Side-chain swaps in a minibinder against an Alteromonadales antitoxin domain

A surface that mixes charged, neutral polar and greasy side chains poses a matching problem: a binder has to cover the hydrocarbon while replacing the water it strips from the polar groups. The site studied here was such a surface, formed by helices and loops of an antitoxin Xre/MbcA/ParS-like toxin-binding domain-containing protein from Alteromonadales. All structures and all effects on binding were computed, and none was measured.

Target sequence: MLDEYAVIKAQKILQNWKASSVQIDSILPLGVNETELEERSRLILQIDQALKIMFNNPDNINGFMRMPNHNGTFKGKTPLEVVSSGGLNELIKVLDHLKEGLFIK

Starting binder, 94 residues: MSEEERERAERFLAAVRPILRRALAEPDKERQAGETEVEILDAWDEAFPEVGDAPPEMKELMMRLLEISERASREPDAAEAFERAAEEFLALVE

Computed backbone of the complex, before any changes:
């Protein structure tokens, strides 16, 4: 029950970022085991939470995910493209990048 | 903080305290950790449904949660790490 809820919530977040159905299937593929699917879902929830702390405006969150970013983590791709291409490892890299921006200490 | 922001913050804190107390009472800490995180994030969304609804003080509190969670994720004993993390965050919100 809770595992399914985390996946559903992550899918809604991806839709809010305007991810295509192909991108959503790549990020949350039904073919991975439940543990990995849950981990990916929780990383998406954490990325979204970091964005909500970082920005005061939902347009900035959605824009951030969909605009090319030349930071070393994104290398000219959109953050949404980056999370779509690499599975668990790319989600972790994006989250770590956002946390560094938040924690600055 | 405006009166409305204070009321939303109090709703979040009132929701989080029992979540943490229940998590600390559960014998299977490793399994409970993920469910607890989702419950706290859900409580946040209920208290602050729009991105601008959360005041800076509450964003700072949530940053502390994220820091505590990150530190816990690097520990070798997941159950002990979660227990310490939950106790630490509960102390901040009590």
């Amino acid at each position: 029950m809770l595992d399914e809820y985390a996946v559903i919530k992550a899918q809604k977040i991806l839709q809010n970022w305007k991810a295509s159905s192909v991108q959503i299937d790549s990020i949350l593929p039904l073919g991975v085991n439940e543990t990995e699917l849950e981990e990916r879902s929780r990383l998406i929830l954490q990325i979204d939470q970091a964005l909500k702390i970082m920005f005061n405006n939902p347009d900035n969150i959605n824009g951030f995910m969909r605009m090319p970013n030349h930071n070393g983590t994104f290398k000219g791709k959109t953050p949404l493209e980056v999370v779509s291409s690499g599975g668990l490892n790319e989600l972790i890299k994006v989250l770590d990048h956002l946390k560094e921006g938040l924690f600055i200490k | 903080m405006s009166e409305e922001e204070r009321e939303r913050a109090e709703r979040f804190l009132a929701a989080v305290r029992p979540i943490l107390r229940r998590a600390l009472a559960e014998p299977d800490k490793e399994r409970q950790a993920g469910e607890t995180e989702v419950e706290i994030l859900d409580a946040w969304d209920e208290a602050f449904p729009e991105v601008g609804d959360a005041p800076p003080e509450m964003k700072e509190l949530m940053m502390r949660l994220l820091e505590i969670s990150e530190r816990a994720s690097r520990e070798p004993d997941a159950a002990e790490a979660f227990e310490r993390a939950a106790e630490e965050f509960l102390a901040l919100v009590e």

The binder faced the target with its second helix, its third helix and the loop between them. Each design was made from the best one so far, called the incumbent, and compared with it. Swap positions always refer to the binder.

Design 1. The swap of D to E at position 45 lowered predicted affinity. From the second helix, binder D45 had formed salt bridges with both K9 and K52 of the target, whereas glutamate kept only the one with K9. The charge was unchanged, so the extra methylene probably moved the carboxylate away from a spot where it could serve both lysines. The starting design remained the incumbent.

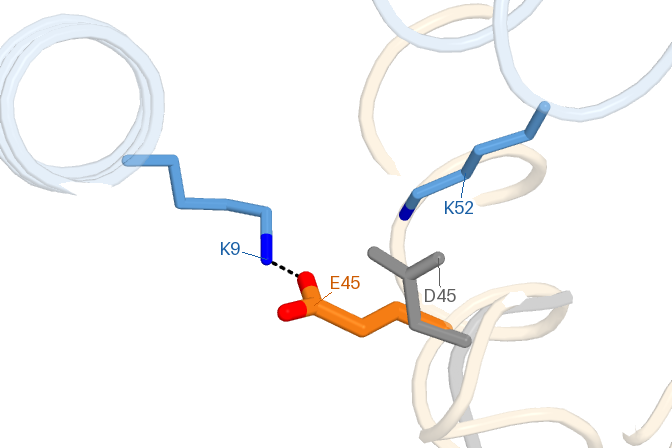
D to E at position 45 beside target K9 and K52, with the old side chain in gray, the new one in orange and target residues in blue. Only one of the repeated predictions is pictured each time, with dashes for its possible hydrogen bonds; the text follows the consensus of the predictions, so the two can differ.

Design 2. M to R at position 63 was predicted to be harmless, though it brought no gain. The methionine, in the third helix, had rested against target I53 and L102. Arginine kept the L102 contact, lost I53 and put its positive charge near target K105. Its long aliphatic stem may have stood in for methionine well enough to make these changes tolerable. The swap was not kept.

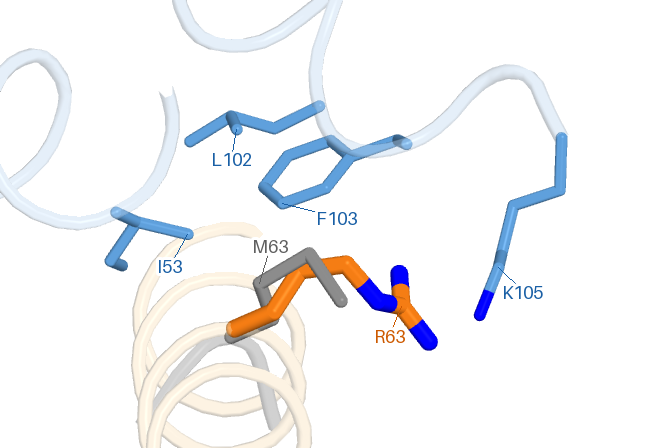
M to R at position 63, with target I53, L102, F103 and K105.

Design 3. With E to L at position 35, predicted affinity was essentially unchanged. The glutamate, in the second helix, had touched target L2, while leucine found no lasting partner. Elsewhere, binder E70 was no longer close to the like charge of target D96. Position 35 appeared to contribute little, and the incumbent stayed.

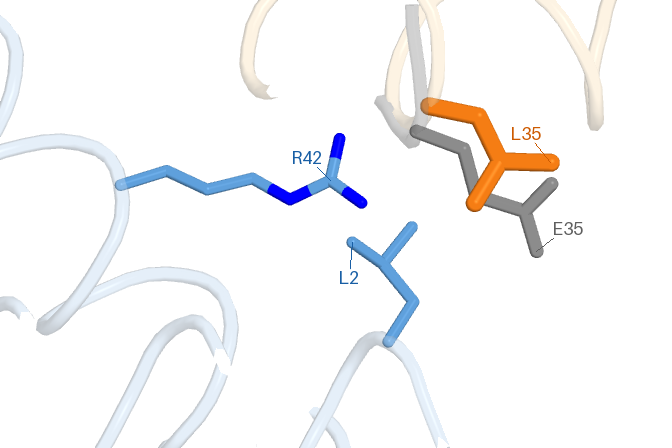
E to L at position 35, with target L2 and R42.

Design 4. The predicted effect of E to A at position 37 was strongly negative. This glutamate in the second helix had lain against target Q46 and formed a hydrogen bond with it. The alanine variant could not be placed reliably on the target, so its contacts were unknown. A methyl group has little reach and cannot hydrogen-bond, which suggested that a longer, polar side chain was useful here. The swap was dropped.

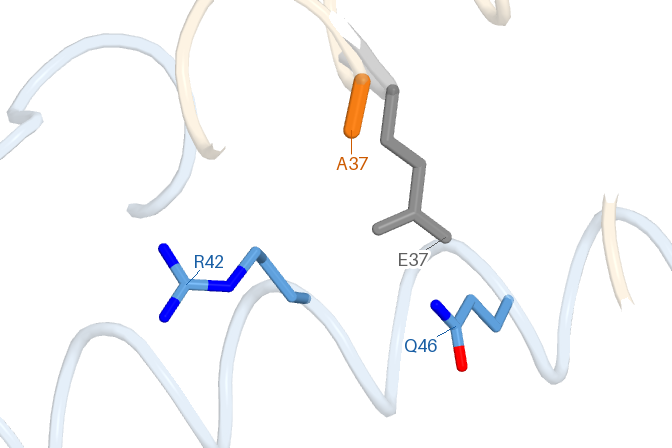
E to A at position 37, with target R42 and Q46.

Design 5. K to W at position 59 was predicted to be very harmful. From the third helix, the lysine had touched target I53 and formed hydrogen bonds with target N56 and the backbone of F55. With tryptophan, the modelled complex became uncertain. A rigid indole was presumably unable to imitate a slender chain that delivers an ammonium group to closely spaced acceptors. The lysine was retained.

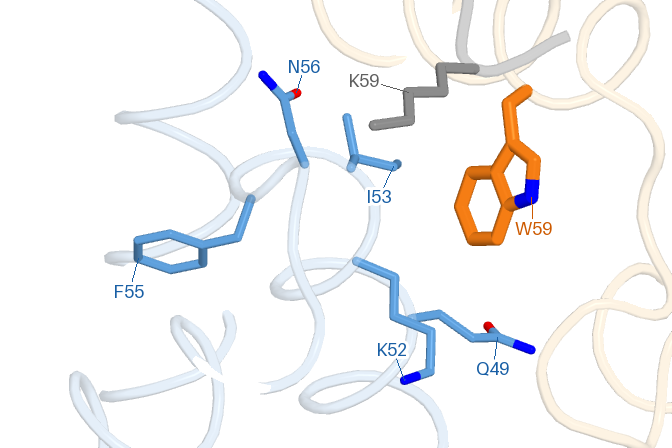
K to W at position 59, with target I53, F55, N56 and neighboring residues.

Design 6. Two swaps, E to Q at position 35 and M to Y at position 62, together raised predicted affinity. Glutamine gave up the contact with target L2 and made no stable replacement. Tyrosine, in the third helix, covered target Q49 and I53 as methionine had done. Binder W44 also gained a contact with I53, and binder E70 was no longer near target D96. A broad ring with a polar edge could suit an amide next to a hydrophobic side chain, and the neutral result of design 3 made position 62 the likelier source of the gain, but neither swap was tested alone. This design became the incumbent.

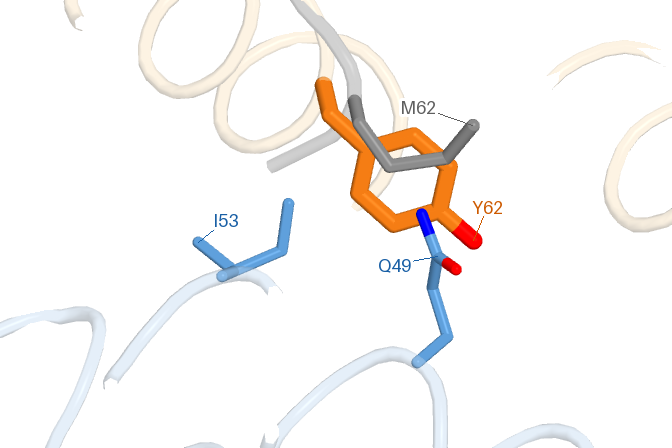
M to Y at position 62, with target Q49 and I53.

Design 7. Predicted affinity was much lower after E to M at position 70. Both side chains reached from the third helix to target K99 and F103, but only glutamate could form a salt bridge with K99. Along the same helix, binder K59 lost its bond to the target F55 backbone, and binder M63 and L66 lost touch with target L102 and F103, respectively. The charge pair may have helped to hold the whole helix in place. The incumbent was unchanged.

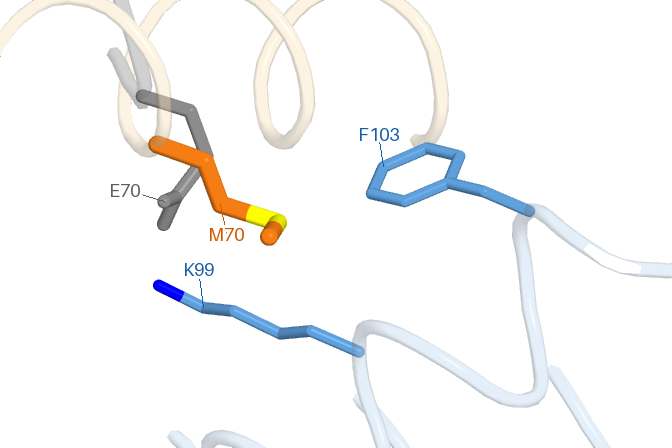
E to M at position 70, with target K99 and F103.

Design 8. Combining Y to V at position 62 with L to E at position 66 had a strongly negative predicted effect. In the incumbent, these third-helix residues had covered target Q49 and I53 (the tyrosine) and F103 (the leucine). No dependable binding geometry emerged for the variant. Valine offered less surface, and glutamate brought a charge to a hydrophobic contact; either could have been responsible. Neither was carried forward.

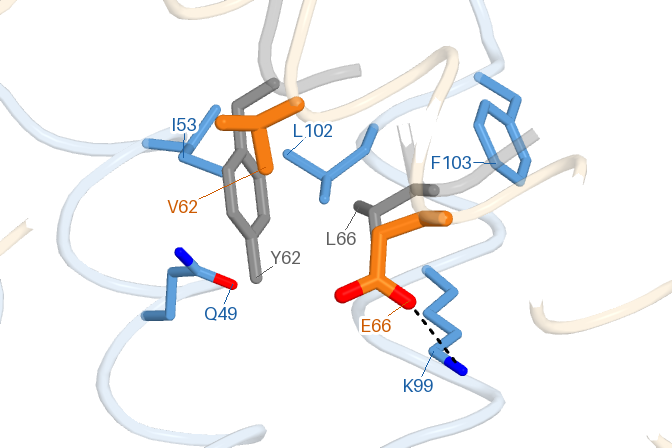
Y to V at position 62 and L to E at position 66, with target Q49, I53, K99, L102 and F103.

Design 9. K to R at position 59 sharply reduced predicted affinity. In the incumbent, the lysine had touched target I53 and formed hydrogen bonds with N56 and the backbones of I53 and F55. The arginine variant had no trustworthy placement. Positive charge alone was evidently insufficient, perhaps because a flat guanidinium group could not fit the acceptors surrounding the compact lysine tip. The swap was discarded.

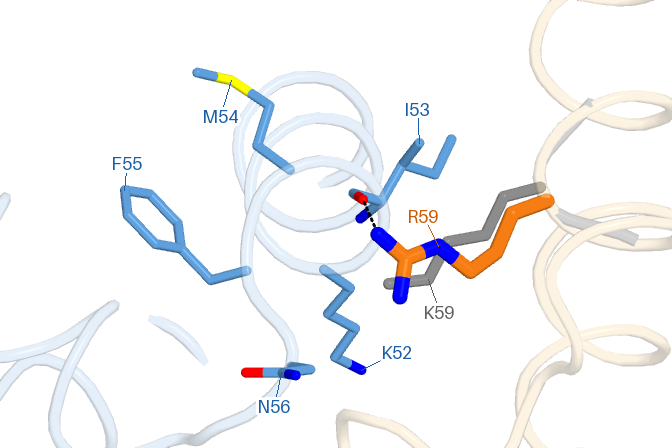
K to R at position 59, with target K52, I53, M54, F55 and N56.

Design 10. For V to A at position 51, the predicted effect was large and negative. This valine, in the connecting loop, had nestled among target K52, N56, N57, P58 and I61, and alanine reached only N57 and P58. Contacts from binder V38 to target L45 and from binder M63 to target I53 also disappeared, as did the bond from binder K59 to the target F55 backbone. Alanine seemed to surrender contact without supplying another interaction in return. The incumbent stood.

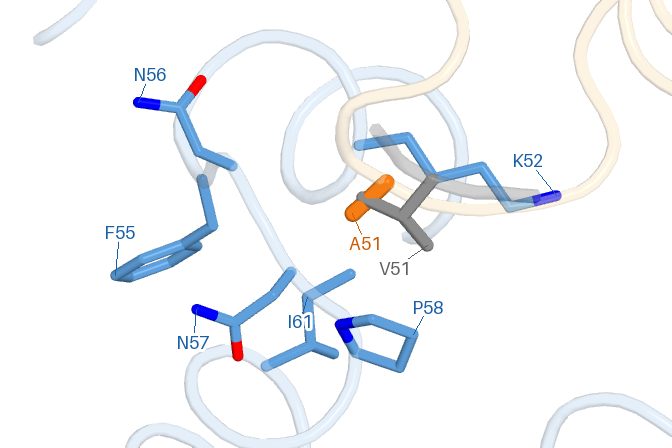
V to A at position 51, with target K52, N56, N57, P58 and I61.

Design 11. E to V at position 70 left predicted affinity far below that of the incumbent. Valine still touched target K99 and F103 but could not maintain the salt bridge. Binder V51 lost contact with target K52, and the bond from binder K59 to the target F55 backbone was again absent. Two differently shaped nonpolar residues had now given similar results, pointing to the charge as the useful feature. Glutamate was retained.

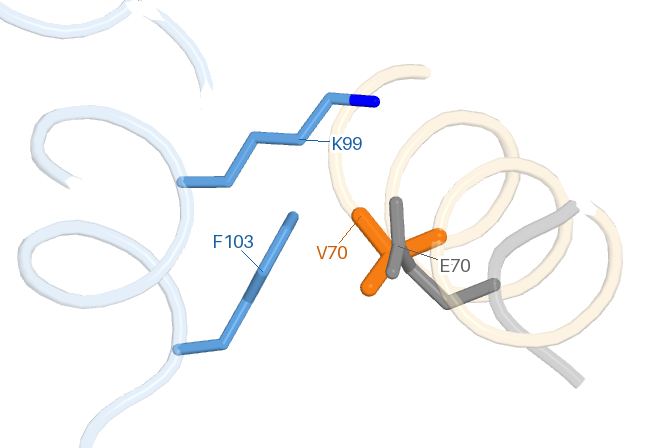
E to V at position 70, with target K99 and F103.

Design 12. K to R at position 59, paired with E to Y at position 70, was predicted to be highly harmful. Of the lysine's interactions, arginine preserved only the hydrogen bond to the target I53 backbone. Tyrosine lay against target K99 and F103 without a salt bridge, and binder W44 came away from target Q49 and I53. The arginine had been damaging alone, so the share due to tyrosine could not be judged. Both swaps were set aside.

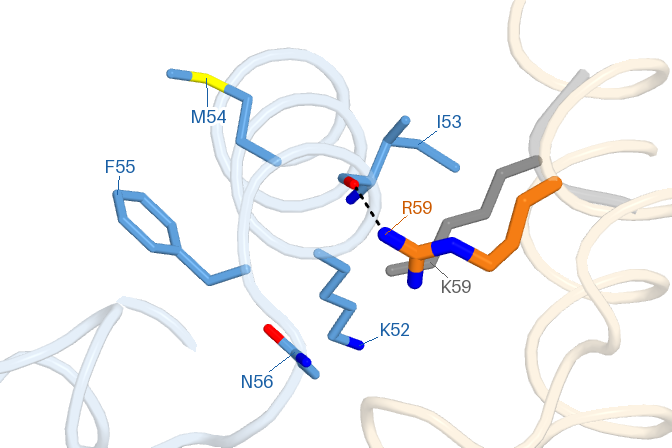
K to R at position 59, with target K52, I53, M54, F55 and N56.

Design 13. W to E at position 44 caused a steep fall in predicted affinity. The tryptophan, in the second helix, had leaned on target Q49 and I53, and without it the position of the binder was poorly defined. A smaller, charged side chain was probably a poor cover for the isoleucine, and the indole may also have supported the binder's own fold. The swap was not adopted.

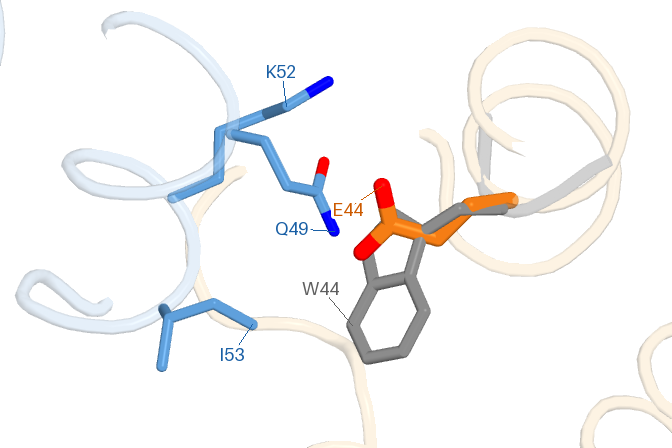
W to E at position 44, laid onto the incumbent's pose, with target Q49, K52 and I53.

Design 14. The swap of D to W at position 45 had a strongly negative predicted effect. It removed the carboxylate that had bridged target K9 and K52, and the resulting complex could not be modelled with confidence. Together with design 1, this suggested that the space between the lysines called for a side chain that was both short and acidic. Aspartate stayed.

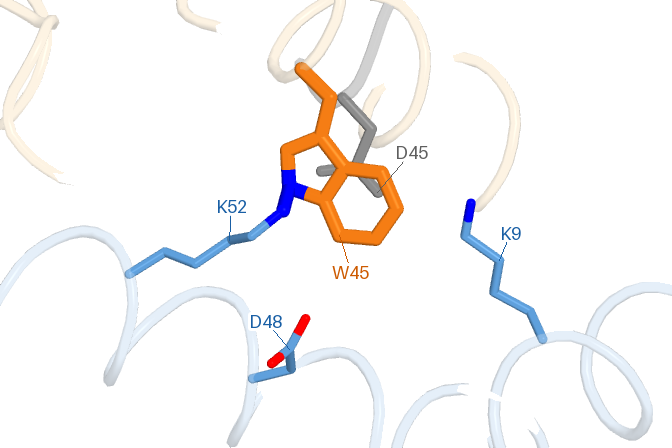
D to W at position 45, with target K9, D48 and K52.

Design 15. V to I at position 38 and L to F at position 41 together had a neutral predicted effect. Both positions lay in the second helix. Isoleucine kept the valine's contact with target Y5 but lost R42 and L45, while phenylalanine added Q46 to the leucine's contacts with L45 and Q49. Binder D45 and Y62 gained hydrogen bonds to target Q49, and binder L66 reached target I53. However, binder W44 left Q49 and I53, and binder K59 no longer rested on I53. The gains and losses may have cancelled, and the incumbent was kept.

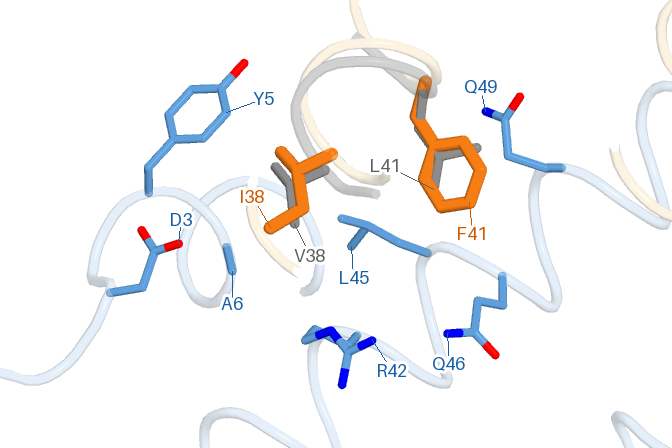
V to I at position 38 and L to F at position 41, with target Y5, R42, L45, Q46, Q49 and nearby residues.

Design 16. Predicted affinity was far lower with D to V at position 42 and K to A at position 59. From the second helix, the aspartate had touched target Y5, formed a hydrogen bond with it and paired with target K9. The lysine had bonded to target I53, F55 and N56. Neither replacement could make such polar interactions, and no reliable complex was obtained. Other swaps at position 59 had been very costly alone, so the importance of binder D42 remained unresolved. Both original residues were retained.

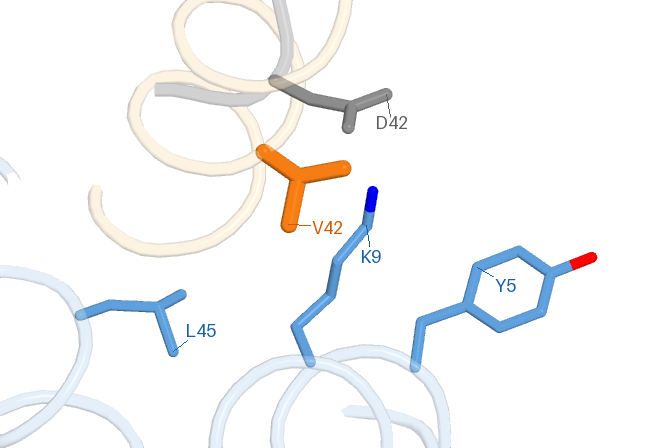
D to V at position 42, with target Y5, K9 and L45.

Design 17. W to Y at position 44 was predicted to be severely harmful. The tryptophan had contacted target Q49 and I53, but the tyrosine variant could not be positioned with any certainty. An aromatic ring was therefore not enough. The size or shape of the indole probably mattered, although the contacts did not show why so conservative a swap cost so much. The incumbent remained.

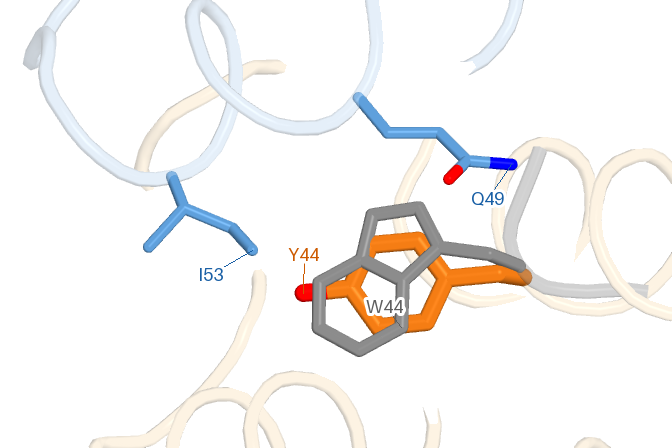
W to Y at position 44, with target Q49 and I53.

Design 18. For V to S at position 51, the predicted effect was positive. In place of the valine's spread of contacts with target K52, N56, N57, P58 and I61, serine touched K52 and formed a hydrogen bond with its backbone, while its own backbone bonded to that of N56. The binder shifted on the target. Binder Q35 now reached target Y5, binder V38 traded target R42 and L45 for K9, and binder E50 touched target N57; binder E37 lost its hydrogen bond to target Q46. Because the similarly small alanine had fared poorly, the hydroxyl was the likely source of the benefit. This design became the incumbent.

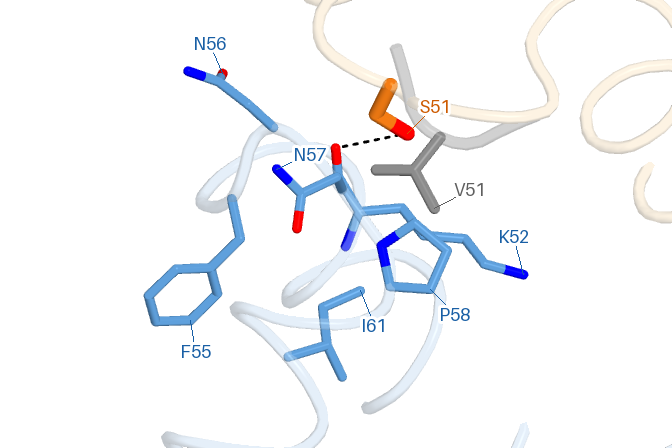
V to S at position 51, with target K52, N56, N57, P58 and I61.

Design 19. E to H at position 37 gave higher predicted affinity. In the shifted arrangement, the glutamate had merely touched target L45. Histidine kept that contact and added a hydrogen bond to target Q49. The backbone of binder G34 also bonded to target D3, and binder L41 and L66 reached target K9 and I104, respectively, while binder E50 lost contact with target P58. The imidazole seemed suited to lying on a leucine while bonding to an amide, a combination unavailable to the alanine of design 4. The swap was kept.

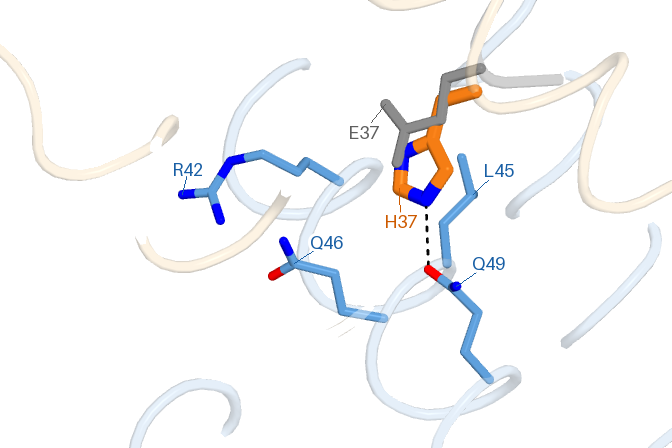
E to H at position 37, with target R42, L45, Q46 and Q49.

Design 19 was the best overall, with a confidently modelled interface and much higher predicted affinity than the start. It carried four swaps: E to Q at position 35, E to H at 37, V to S at 51 and M to Y at 62.

Final binder: MSEEERERAERFLAAVRPILRRALAEPDKERQAGQTHVEILDAWDEAFPESGDAPPEMKELYMRLLEISERASREPDAAEAFERAAEEFLALVE

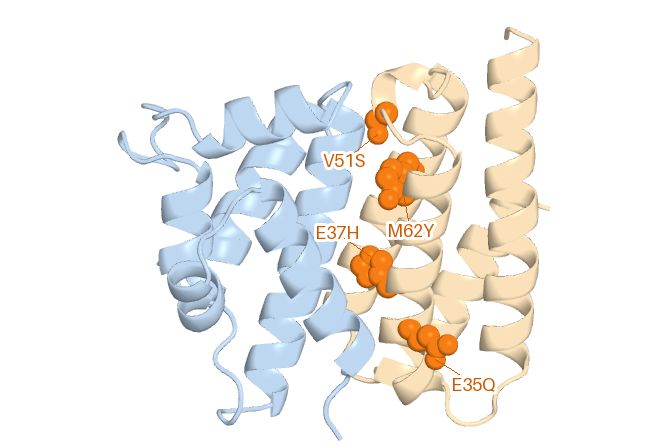
The whole final complex, with the target in pale blue, the binder in pale orange and side chains that differ from the start as orange spheres.

The predictions favored a binder that met the target's lysines with well-placed acids: a short aspartate at position 45 between K9 and K52, and glutamate at 70 beside K99. Binder D42 also paired with K9, although it was never changed alone. Around the target stretch from K52 to N56, they favored compact hydrogen-bond donors able to reach the backbone, namely serine at 51 and lysine at 59. Position 37 was best served by histidine, which spanned target L45 and Q49.

Between these polar sites, the favored design covered target Y5, L45, Q49, I53 and I104 with V38, L41, Y62, M63 and L66. Tryptophan was preferred at 44 even though it made no steady target contact in the final model, while positions 35 and 63, and the pair 38 and 41, tolerated the alternatives tried. The predictions argued against removing the charge at 70, enlarging the residue at 45, trimming 37 or 51 to alanine, and shrinking 62 while charging 66. They also warned against assuming that similar residues were interchangeable, since D to E at 45, K to R at 59 and W to Y at 44 all lowered predicted affinity.